Engineer: The target is a bacterial YgjP-like metallopeptidase domain-containing protein: MKQEVKTTKQHFKRWTDDEEMRWSVQQWATRMGVKIPNIRFQMMENQWGTMTPSGWLALDPMLLTMPKELGEYVIVHELTHLLAPNHGKIFKLFLYAYMPDWEEREQKLQGYSTPRA

The starting binder is a nanobody, numbered sequentially along its chain: QVQLVESGGGLVQAGGSLRLSCAASGSISSKFLMGWYRQAPGKQRELVAAIFYNGITDYADSVKGRFTISRDNAKNTVYLQMNSLKPGDTAVYYCNLISWGVTSTNEYWGQGTQVTVSS

A model of the two together, with the target as the first chain:
Amino acid sequence: MKQEVKTTKQHFKRWTDDEEMRWSVQQWATRMGVKIPNIRFQMMENQWGTMTPSGWLALDPMLLTMPKELGEYVIVHELTHLLAPNHGKIFKLFLYAYMPDWEEREQKLQGYSTPRA
Amino acid sequence: QVQLVESGGGLVQAGGSLRLSCAASGSISSKFLMGWYRQAPGKQRELVAAIFYNGITDYADSVKGRFTISRDNAKNTVYLQMNSLKPGDTAVYYCNLISWGVTSTNEYWGQGTQVTVSS
């Protein structure tokens, strides 16, 4: 399974640990005005994160090894499902409102392979 | 419970202007997204313009530079200023409100107002 990004910039910000990511989820949920979800870290095959029907936010722990901005994008993307369940125009408006550079982050994230994809 | 009342629609010649208003009655969360959608006969409803509680706006490409969305900070009212109208702008225009908080997200629609642009 390939997990390496071809372009390397050694100055990108990194996650210190999973507690920092949990704090980031809390801060983003508060900023966006949505319920702070319960969080679990679990390896996933075809996605980096998901909101479960029961209201849990599942995050792939491999995000902790990537530039911080990519994990932040996944967090905001999943929290946006609480505001707009479908990936239509409204969903993208919410993403833009809270994270104007979301498309750049998504493009960078697509350069990473999930552990089982 | 929120009700949305649109006004300002009507018949106008191509090149003319109209100003739509949407007044929201009732209690609205401090976090909201208001917008205008339109639906022409035989077409899907499409977003025209939207404005967030923090002032961020967005527009459909087909109306950029001609339409301006704004709101009255003292009232729960949004406006759509429509300039340089074209026959292709003919549609029923609907006001939409999404209001959210920690427990729920609520969506409301107005009844619609007809805009007809004659050539």
């Amino acid at each position: 399974m390939k997990q390496e990004v071809k372009t390397t910039k050694q100055h990108f910000k990194r996650w210190t640990d999973d507690e920092e990511m949990r704090w980031s989820v809390q801060q983003w949920a508060t900023r966006m005005g949505v319920k702070i979800p319960n969080i679990r870290f679990q390896m996933m095959e075809n996605q980096w994160g998901t909101m479960t029907p029961s209201g849990w936010l599942a995050l792939d722990p491999m995000l902790l090894t990537m530039p911080k901005e990519l994990g932040e994008y996944v967090i905001v993307h999943e929290l946006t499902h609480l505001l707009a369940p479908n990936h239509g125009k409204i969903f993208k408006l919410f993403l833009y409102a809270y994270m104007p550079d979301w498309e750049e982050r998504e493009q960078k994230l697509q350069g990473y392979s999930t552990p089982r994809a | 419970q929120v009700q949305l009342v649109e006004s300002g629609g009507g018949l106008v010649q191509a090149g003319g202007s109209l100003r739509l208003s949407c007044a929201a009655s009732g209690s609205i969360s401090s976090k909201f997204l208001m917008g205008w959608y339109r639906q022409a006969p035989g077409k899907q409803r499409e977003l025209v313009a939207a404005i967030f509680y923090n002032g961020i706006t967005d527009y459909a490409d087909s109306v950029k530079g001609r339409f301006t969305i704004s709101r009255d900070n003292a009232k729960n009212t949004v406006y759509l200023q429509m300039n340089s109208l074209k026959p292709g702008d003919t549609a029923v225009y609907y006001c939409n409100l999404i209001s959210w908080g920690v427990t729920s997200t609520n969506e409301y629609w107005g009844q619609g107002t007809q805009v007809t642009v004659s050539s």

Where does it sit?

Analyst: On a largely hydrophobic helical surface that includes the target's L82, L83, L93, F94, A97 and Y98, together with M32 and the G33–K35 loop. All structures and binding outcomes here are predictions from modelled interfaces, not measurements.

Engineer: With the start as our working design, do K31R, Y53R and G101Y strengthen its hold?

Analyst: No, predicted binding gets much weaker. The binder's K31, in CDR1, lies against target M32 and G33. Its Y53, in CDR2, hydrogen-bonds to target Y98, and its G101, in CDR3, grazes the loop. The variant has no reliable placement, and any of these mutations could be responsible.

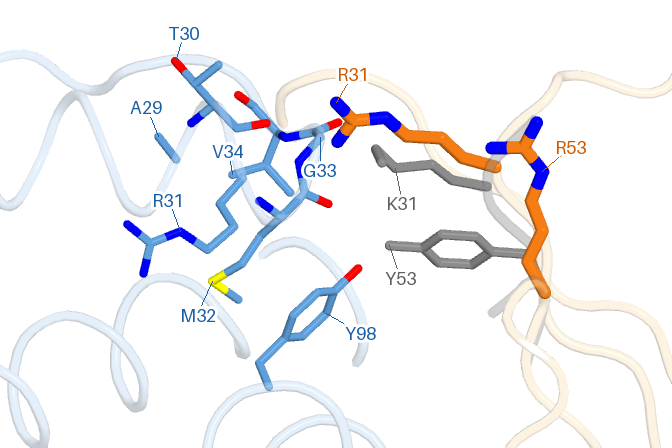
K31R and Y53R on the earlier pose near target M32, G33 and Y98, with old side chains gray, new ones orange and target residues blue. In every panel, a dashed line is a polar contact in that particular model; only those that persist from model to model count as bonds in the text.

Engineer: Tighter or looser after G101T, V102P and T103E?

Analyst: Neither, really, in the prediction. Binder G101 and V102 only brush the target loop, and T103 has no lasting contact. The variant sits differently, with none of the three steadily engaged, which suggests this CDR3 stretch contributes little directly.

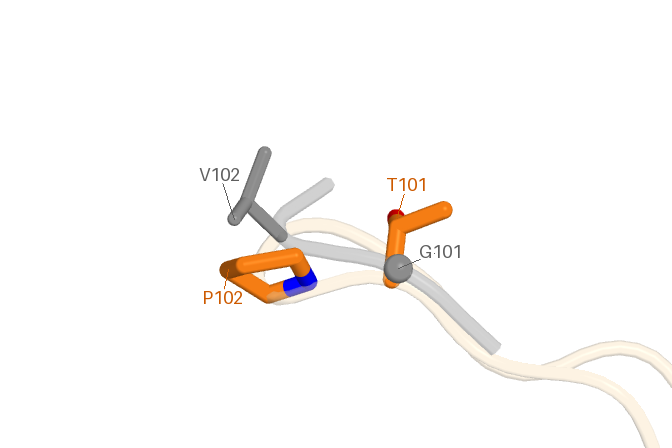
V102P and G101T with the old binder laid onto the new pose, and no target residue near enough to draw.

Engineer: True or false: the D58Y, W100Y variant binds less tightly than the working design.

Analyst: True, far less tightly as modelled, with no dependable pose. In CDR2, D58 rests on target L93. In CDR3, W100 covers target L83 and F94 and hydrogen-bonds to the M32 backbone. Tyrosine may not reproduce that double role, though D58Y could also matter.

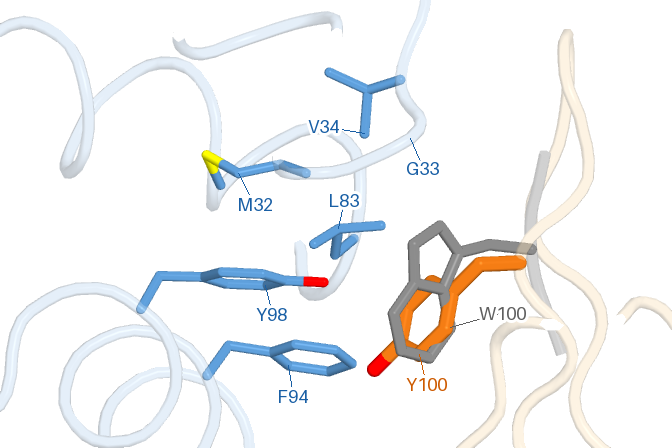
W100Y on the earlier pose, beside target M32, L83 and F94.

Engineer: If the binder carried F52L and G101A, would binding get stronger?

Analyst: No, it is expected to weaken, and its placement becomes uncertain. The CDR2 ring of F52 spans target L93, F94 and A97. Leucine may cover them less well, while alanine may restrict the backbone at 101.

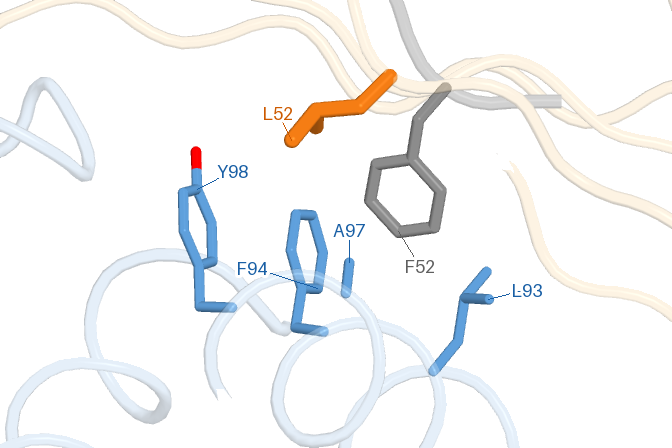
F52L beside target L93, F94, A97 and Y98.

Engineer: Do K31H and W100V reduce affinity?

Analyst: Yes, predicted affinity falls sharply, and no convincing pose emerges. Valine has neither tryptophan's broad ring for target L83 and F94 nor its NH for the M32 backbone. That is a plausible cause, but the binder's K31 contact is altered too.

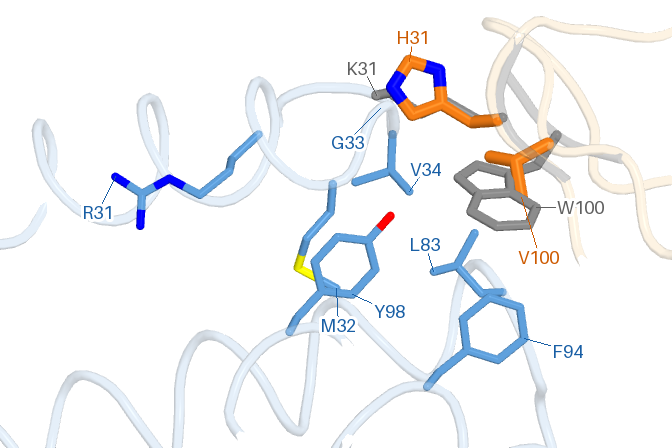
W100V and K31H on the earlier pose, near target M32, G33, L83 and F94.

Engineer: I'm deciding whether to order F52L with V102H. Better or worse than the working design?

Analyst: Worse; computed binding drops steeply, without a trustworthy pose. Leucine again replaces the ring over target F94, and histidine adds polar bulk beside the G33–K35 loop. Two setbacks with F52L make it suspect, though neither isolates it.

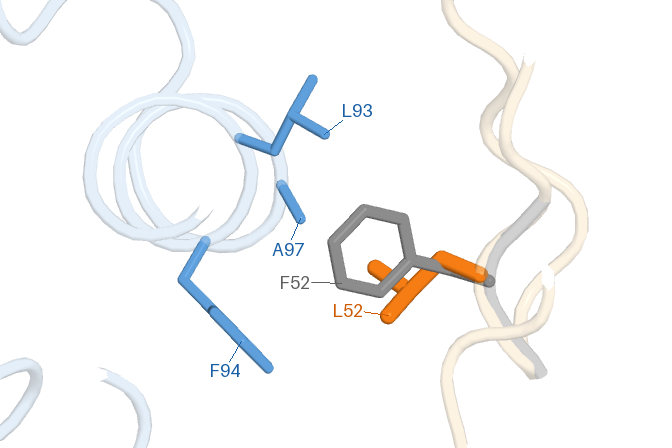
F52L on the earlier pose, facing target L93, F94 and A97.

Engineer: Do K31N, I56M and G101P strengthen the hold?

Analyst: No, modelled binding gets much weaker, with no settled placement. In CDR2, I56 lies against target Y96 and A97, and methionine is longer and more flexible. Asparagine shortens the binder's reach at 31, and proline constrains CDR3. Their effects can't be separated.

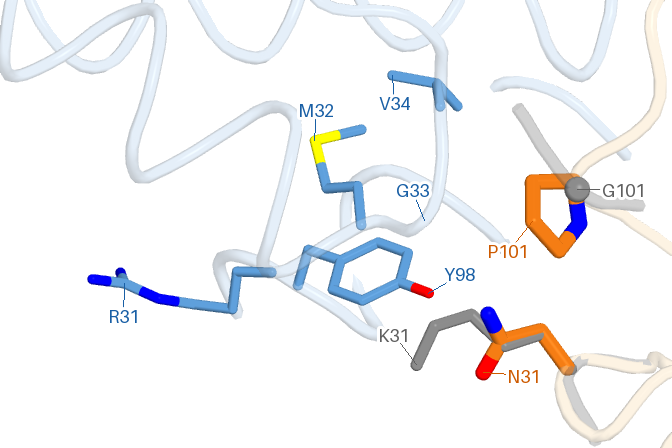
K31N and G101P on the earlier pose, near target M32, G33 and V34.

Engineer: Tighter or looser after I98V alone?

Analyst: Much looser, by prediction, and the pose becomes unreliable. The binder's I98, in CDR3, touches target F94. Valine is just one carbon smaller, so this position appears sensitive to size, either for reaching the target or for supporting CDR3.

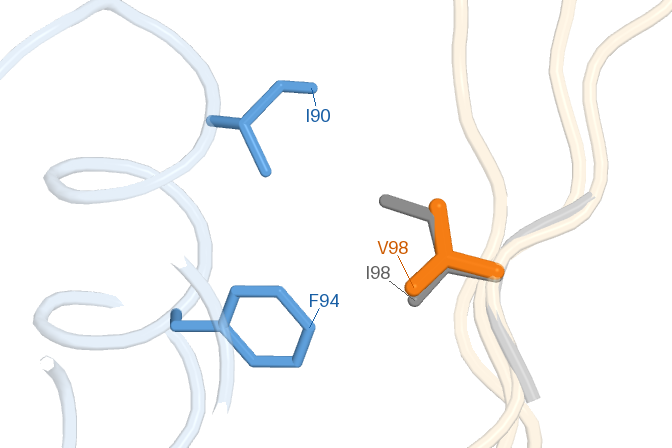
I98V on the earlier pose, beside target I90 and F94.

Engineer: True or false: D58G with V102L binds less tightly.

Analyst: True, predicted binding is far weaker, with no clear pose. Glycine removes the side chain that meets target L93 and may loosen the binder's strand, while leucine adds bulk by the target loop. Either could contribute.

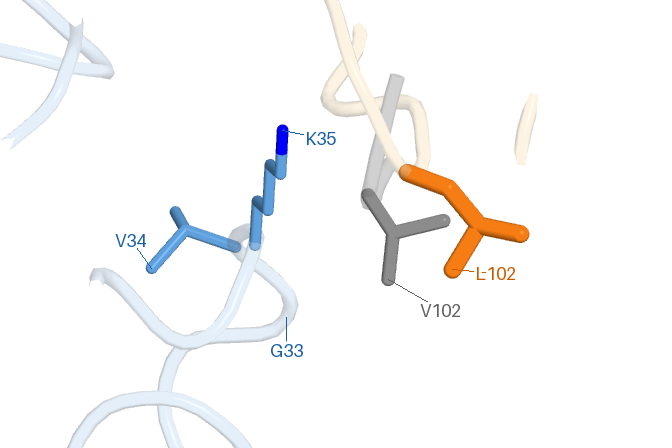
V102L on the earlier pose, beside target G33, V34 and K35.

Engineer: If it carried F52P, I56F and V102M, would binding get stronger?

Analyst: No, it is expected to weaken greatly, leaving no credible placement. Proline removes the ring over target L93, F94 and A97 and may distort CDR2. Phenylalanine could crowd target Y96, and methionine's effect at the loop is unknown.

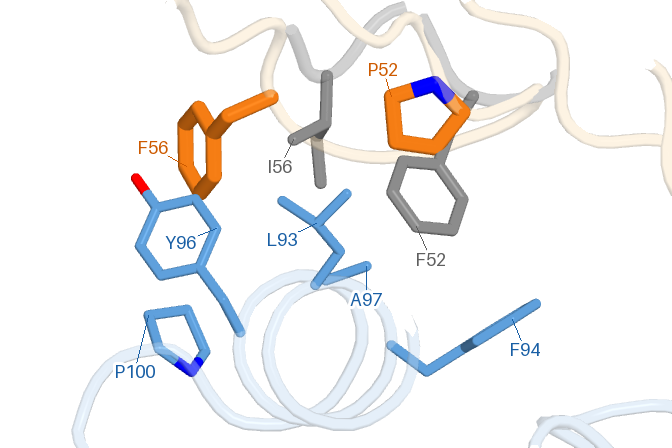
F52P and I56F on the earlier pose, near target L93, F94, Y96 and A97.

Engineer: Does T105I reduce affinity?

Analyst: No, predicted affinity increases. In CDR3, T105 hydrogen-bonds to the backbone of target L82. Isoleucine gives that up and leans on target L83, a natural hydrophobic partner. This apparently outweighs both the lost bond and the loss of binder I98's contact with F94. T105I joins the working design.

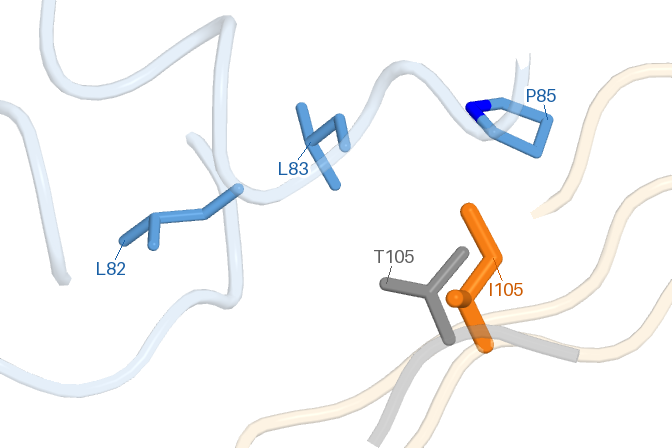
T105I beside target L82, L83 and P85.

Engineer: Is I56V with V102P a better or worse order than that?

Analyst: Better; modelled binding improves. Binder I56 by now touches only target A97, whereas the smaller valine meets Y96 too. V102 has gained a backbone hydrogen bond to target G33 and contact with V34, but proline, lacking a backbone NH, only skims the loop. Binder K31 also leaves M32. A snugger valine or a stiffer CDR3 might explain the gain. Both mutations carry forward.

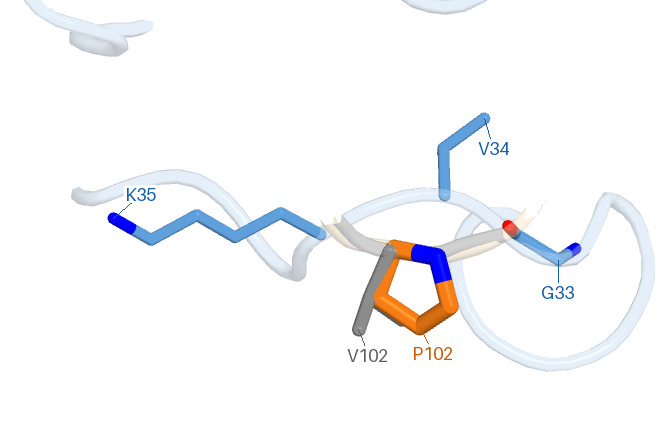
V102P beside target G33, V34 and K35.

Engineer: Do K31Q and F52N strengthen the hold?

Analyst: No, computed binding gets much weaker, and no pose is secure. Asparagine puts a small polar group against hydrophobic target L93, F94 and A97, probably a poor match. Glutamine also removes the binder's charge beside target G33.

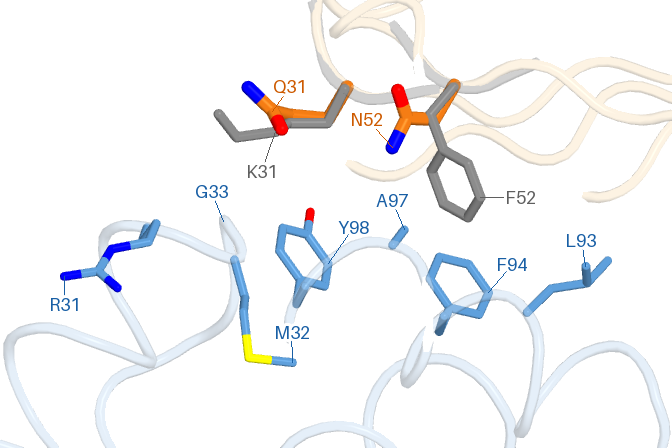
F52N and K31Q on the earlier pose, near target G33, L93, F94 and A97.

Engineer: Tighter or looser after F52I alone?

Analyst: Looser, in the model. Isoleucine keeps target F94 but lets go of L93 and A97. Binder K31 regains M32, and binder L33 and framework L47 reach target I90, yet these gains apparently don't make up for the ring's coverage.

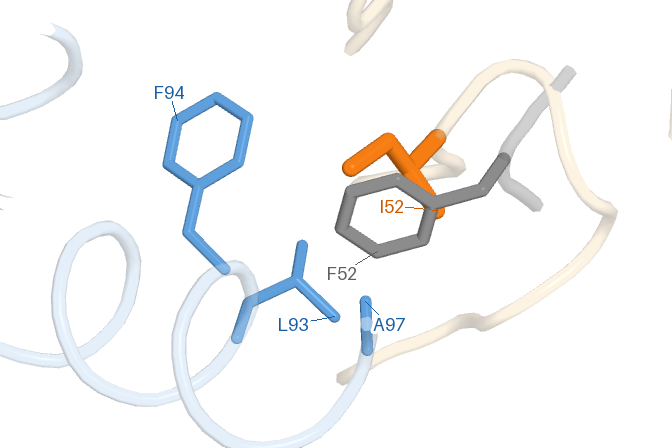
F52I beside target L93, F94 and A97.

Engineer: True or false: K31M, F52M and V56W make it bind less tightly.

Analyst: True, as predicted, and the binder relocates. Its M52 meets target F41 and L64, its W56 meets F41, and its M31 has no persistent partner. Tryptophan may be too large for valine's place against Y96 and A97, but it isn't isolated.

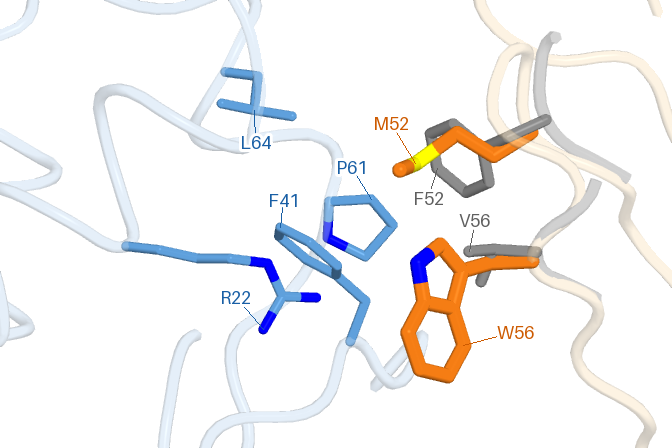
F52M and V56W with the old binder laid onto the new pose, near target F41 and L64.

Engineer: If it carried F52S, Y53K and D58N, would binding get stronger?

Analyst: No, it is expected to weaken greatly, with no firm placement. These CDR2 mutations remove the ring over target F94, the tyrosine bonded to Y98 and the negative charge beside L93. Together they probably leave too little to grip the helix.

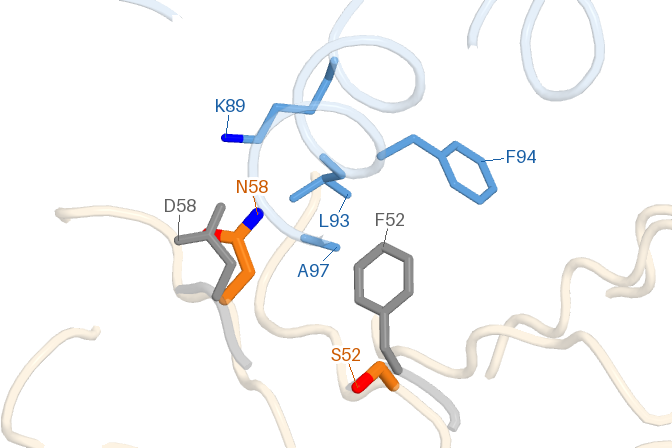
D58N and F52S on the earlier pose, near target K89, L93, F94 and A97.

Engineer: Do F52V and I105K reduce affinity?

Analyst: Yes, predicted affinity decreases. Valine keeps target L93 and A97 but misses F94. Lysine trades hydrophobic contact with target L83 for a hydrogen bond to its backbone, and binder N54 bonds to the A97 backbone. The new bonds seem not to repay the lost packing.

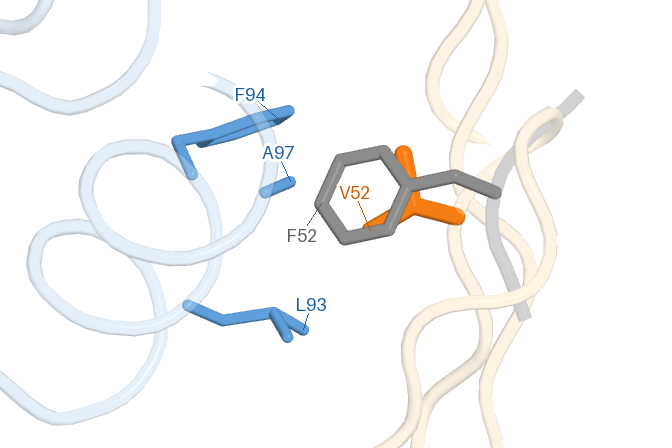
F52V beside target L93, F94 and A97.

Engineer: And ordering K31R by itself: better or worse?

Analyst: Worse; computed binding drops steeply, and the pose is in doubt. Arginine keeps the positive charge with a bulkier tip. Binder K31 touches only target G33 here, so the contacts don't explain so large an effect.

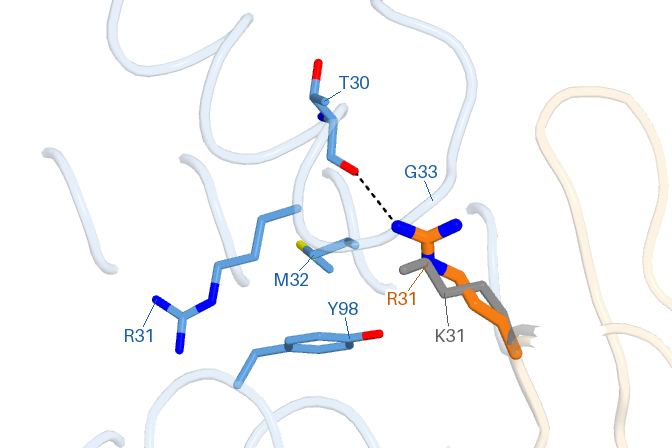
K31R near target R31, M32, G33 and Y98.

Engineer: Do F52I, D58E and I98L strengthen the hold?

Analyst: Yes, they strengthen predicted binding. I52 retains target F94 and A97, and binder V56 picks up the L93 contact it gives up. The longer E58 keeps L93 and reaches target K89, whose charge complements it. Where I98 only grazes target I90 and F94, L98 settles against L83 and F94. Binder L33 and L47 gain I90, while K31 loses G33 and I105 loses L83. Since F52I alone is unfavorable, the gain appears to need D58E, I98L or both. All three are kept.

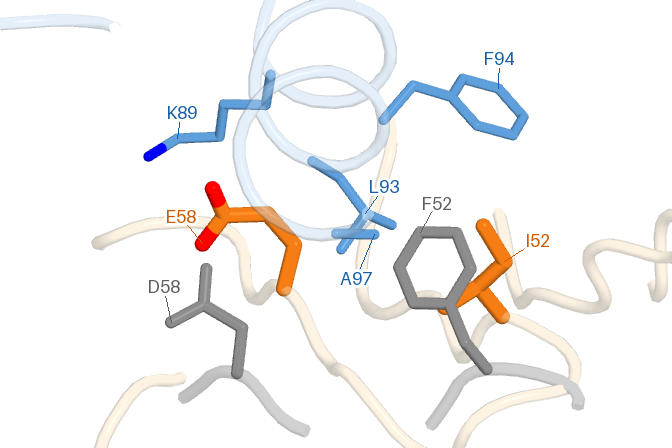
F52I and D58E beside target K89, L93, F94 and A97.

Engineer: Which design comes out best?

Analyst: That one, with predicted binding far better than the start and a confidently modelled interface. It carries F52I, I56V, D58E, I98L, V102P and T105I: QVQLVESGGGLVQAGGSLRLSCAASGSISSKFLMGWYRQAPGKQRELVAAIIYNGVTEYADSVKGRFTISRDNAKNTVYLQMNSLKPGDTAVYYCNLLSWGPTSINEYWGQGTQVTVSS

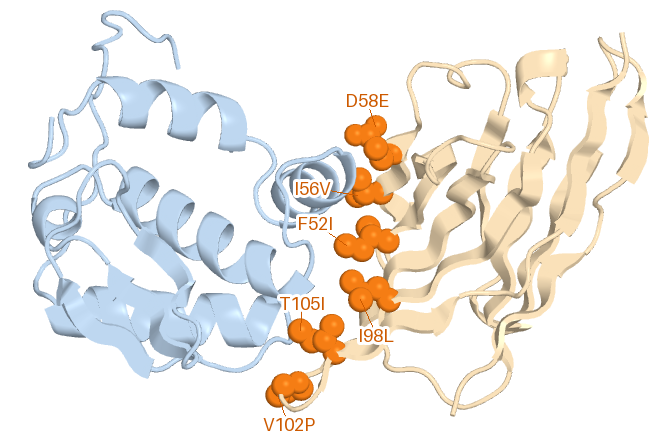
The final complex, with the target pale blue, the binder pale orange and side chains that differ from the start as orange spheres.

Engineer: So what does this target want from a binder?

Analyst: The predictions favor a fitted hydrophobic surface around target F94, supplied by the binder's L33, I52, L98 and W100. They favor compact valine at 56 against L93, Y96 and A97, and isoleucine at 105, which ends up against L82. Position 52 suits phenylalanine, or isoleucine when accompanied by E58 and L98.

The binder's W100 and Y53 provide hydrogen bonds to the target's M32 backbone and Y98, and every variant replacing either fares badly, though always with other mutations. Target K89 appears to suit acidic neighbors: binder E58 touches it and framework D61 forms a salt bridge, although binder K64 leaves a like charge nearby. Framework L47 adds contact with K89 and I90.

Proline is tolerated at 102, so close contact with the target loop seems dispensable. The predictions argue against arginine at 31 and valine at 98 and, less directly, against polar residues or proline at 52, large rings at 56, and giving up hydrophobic packing for hydrogen bonds.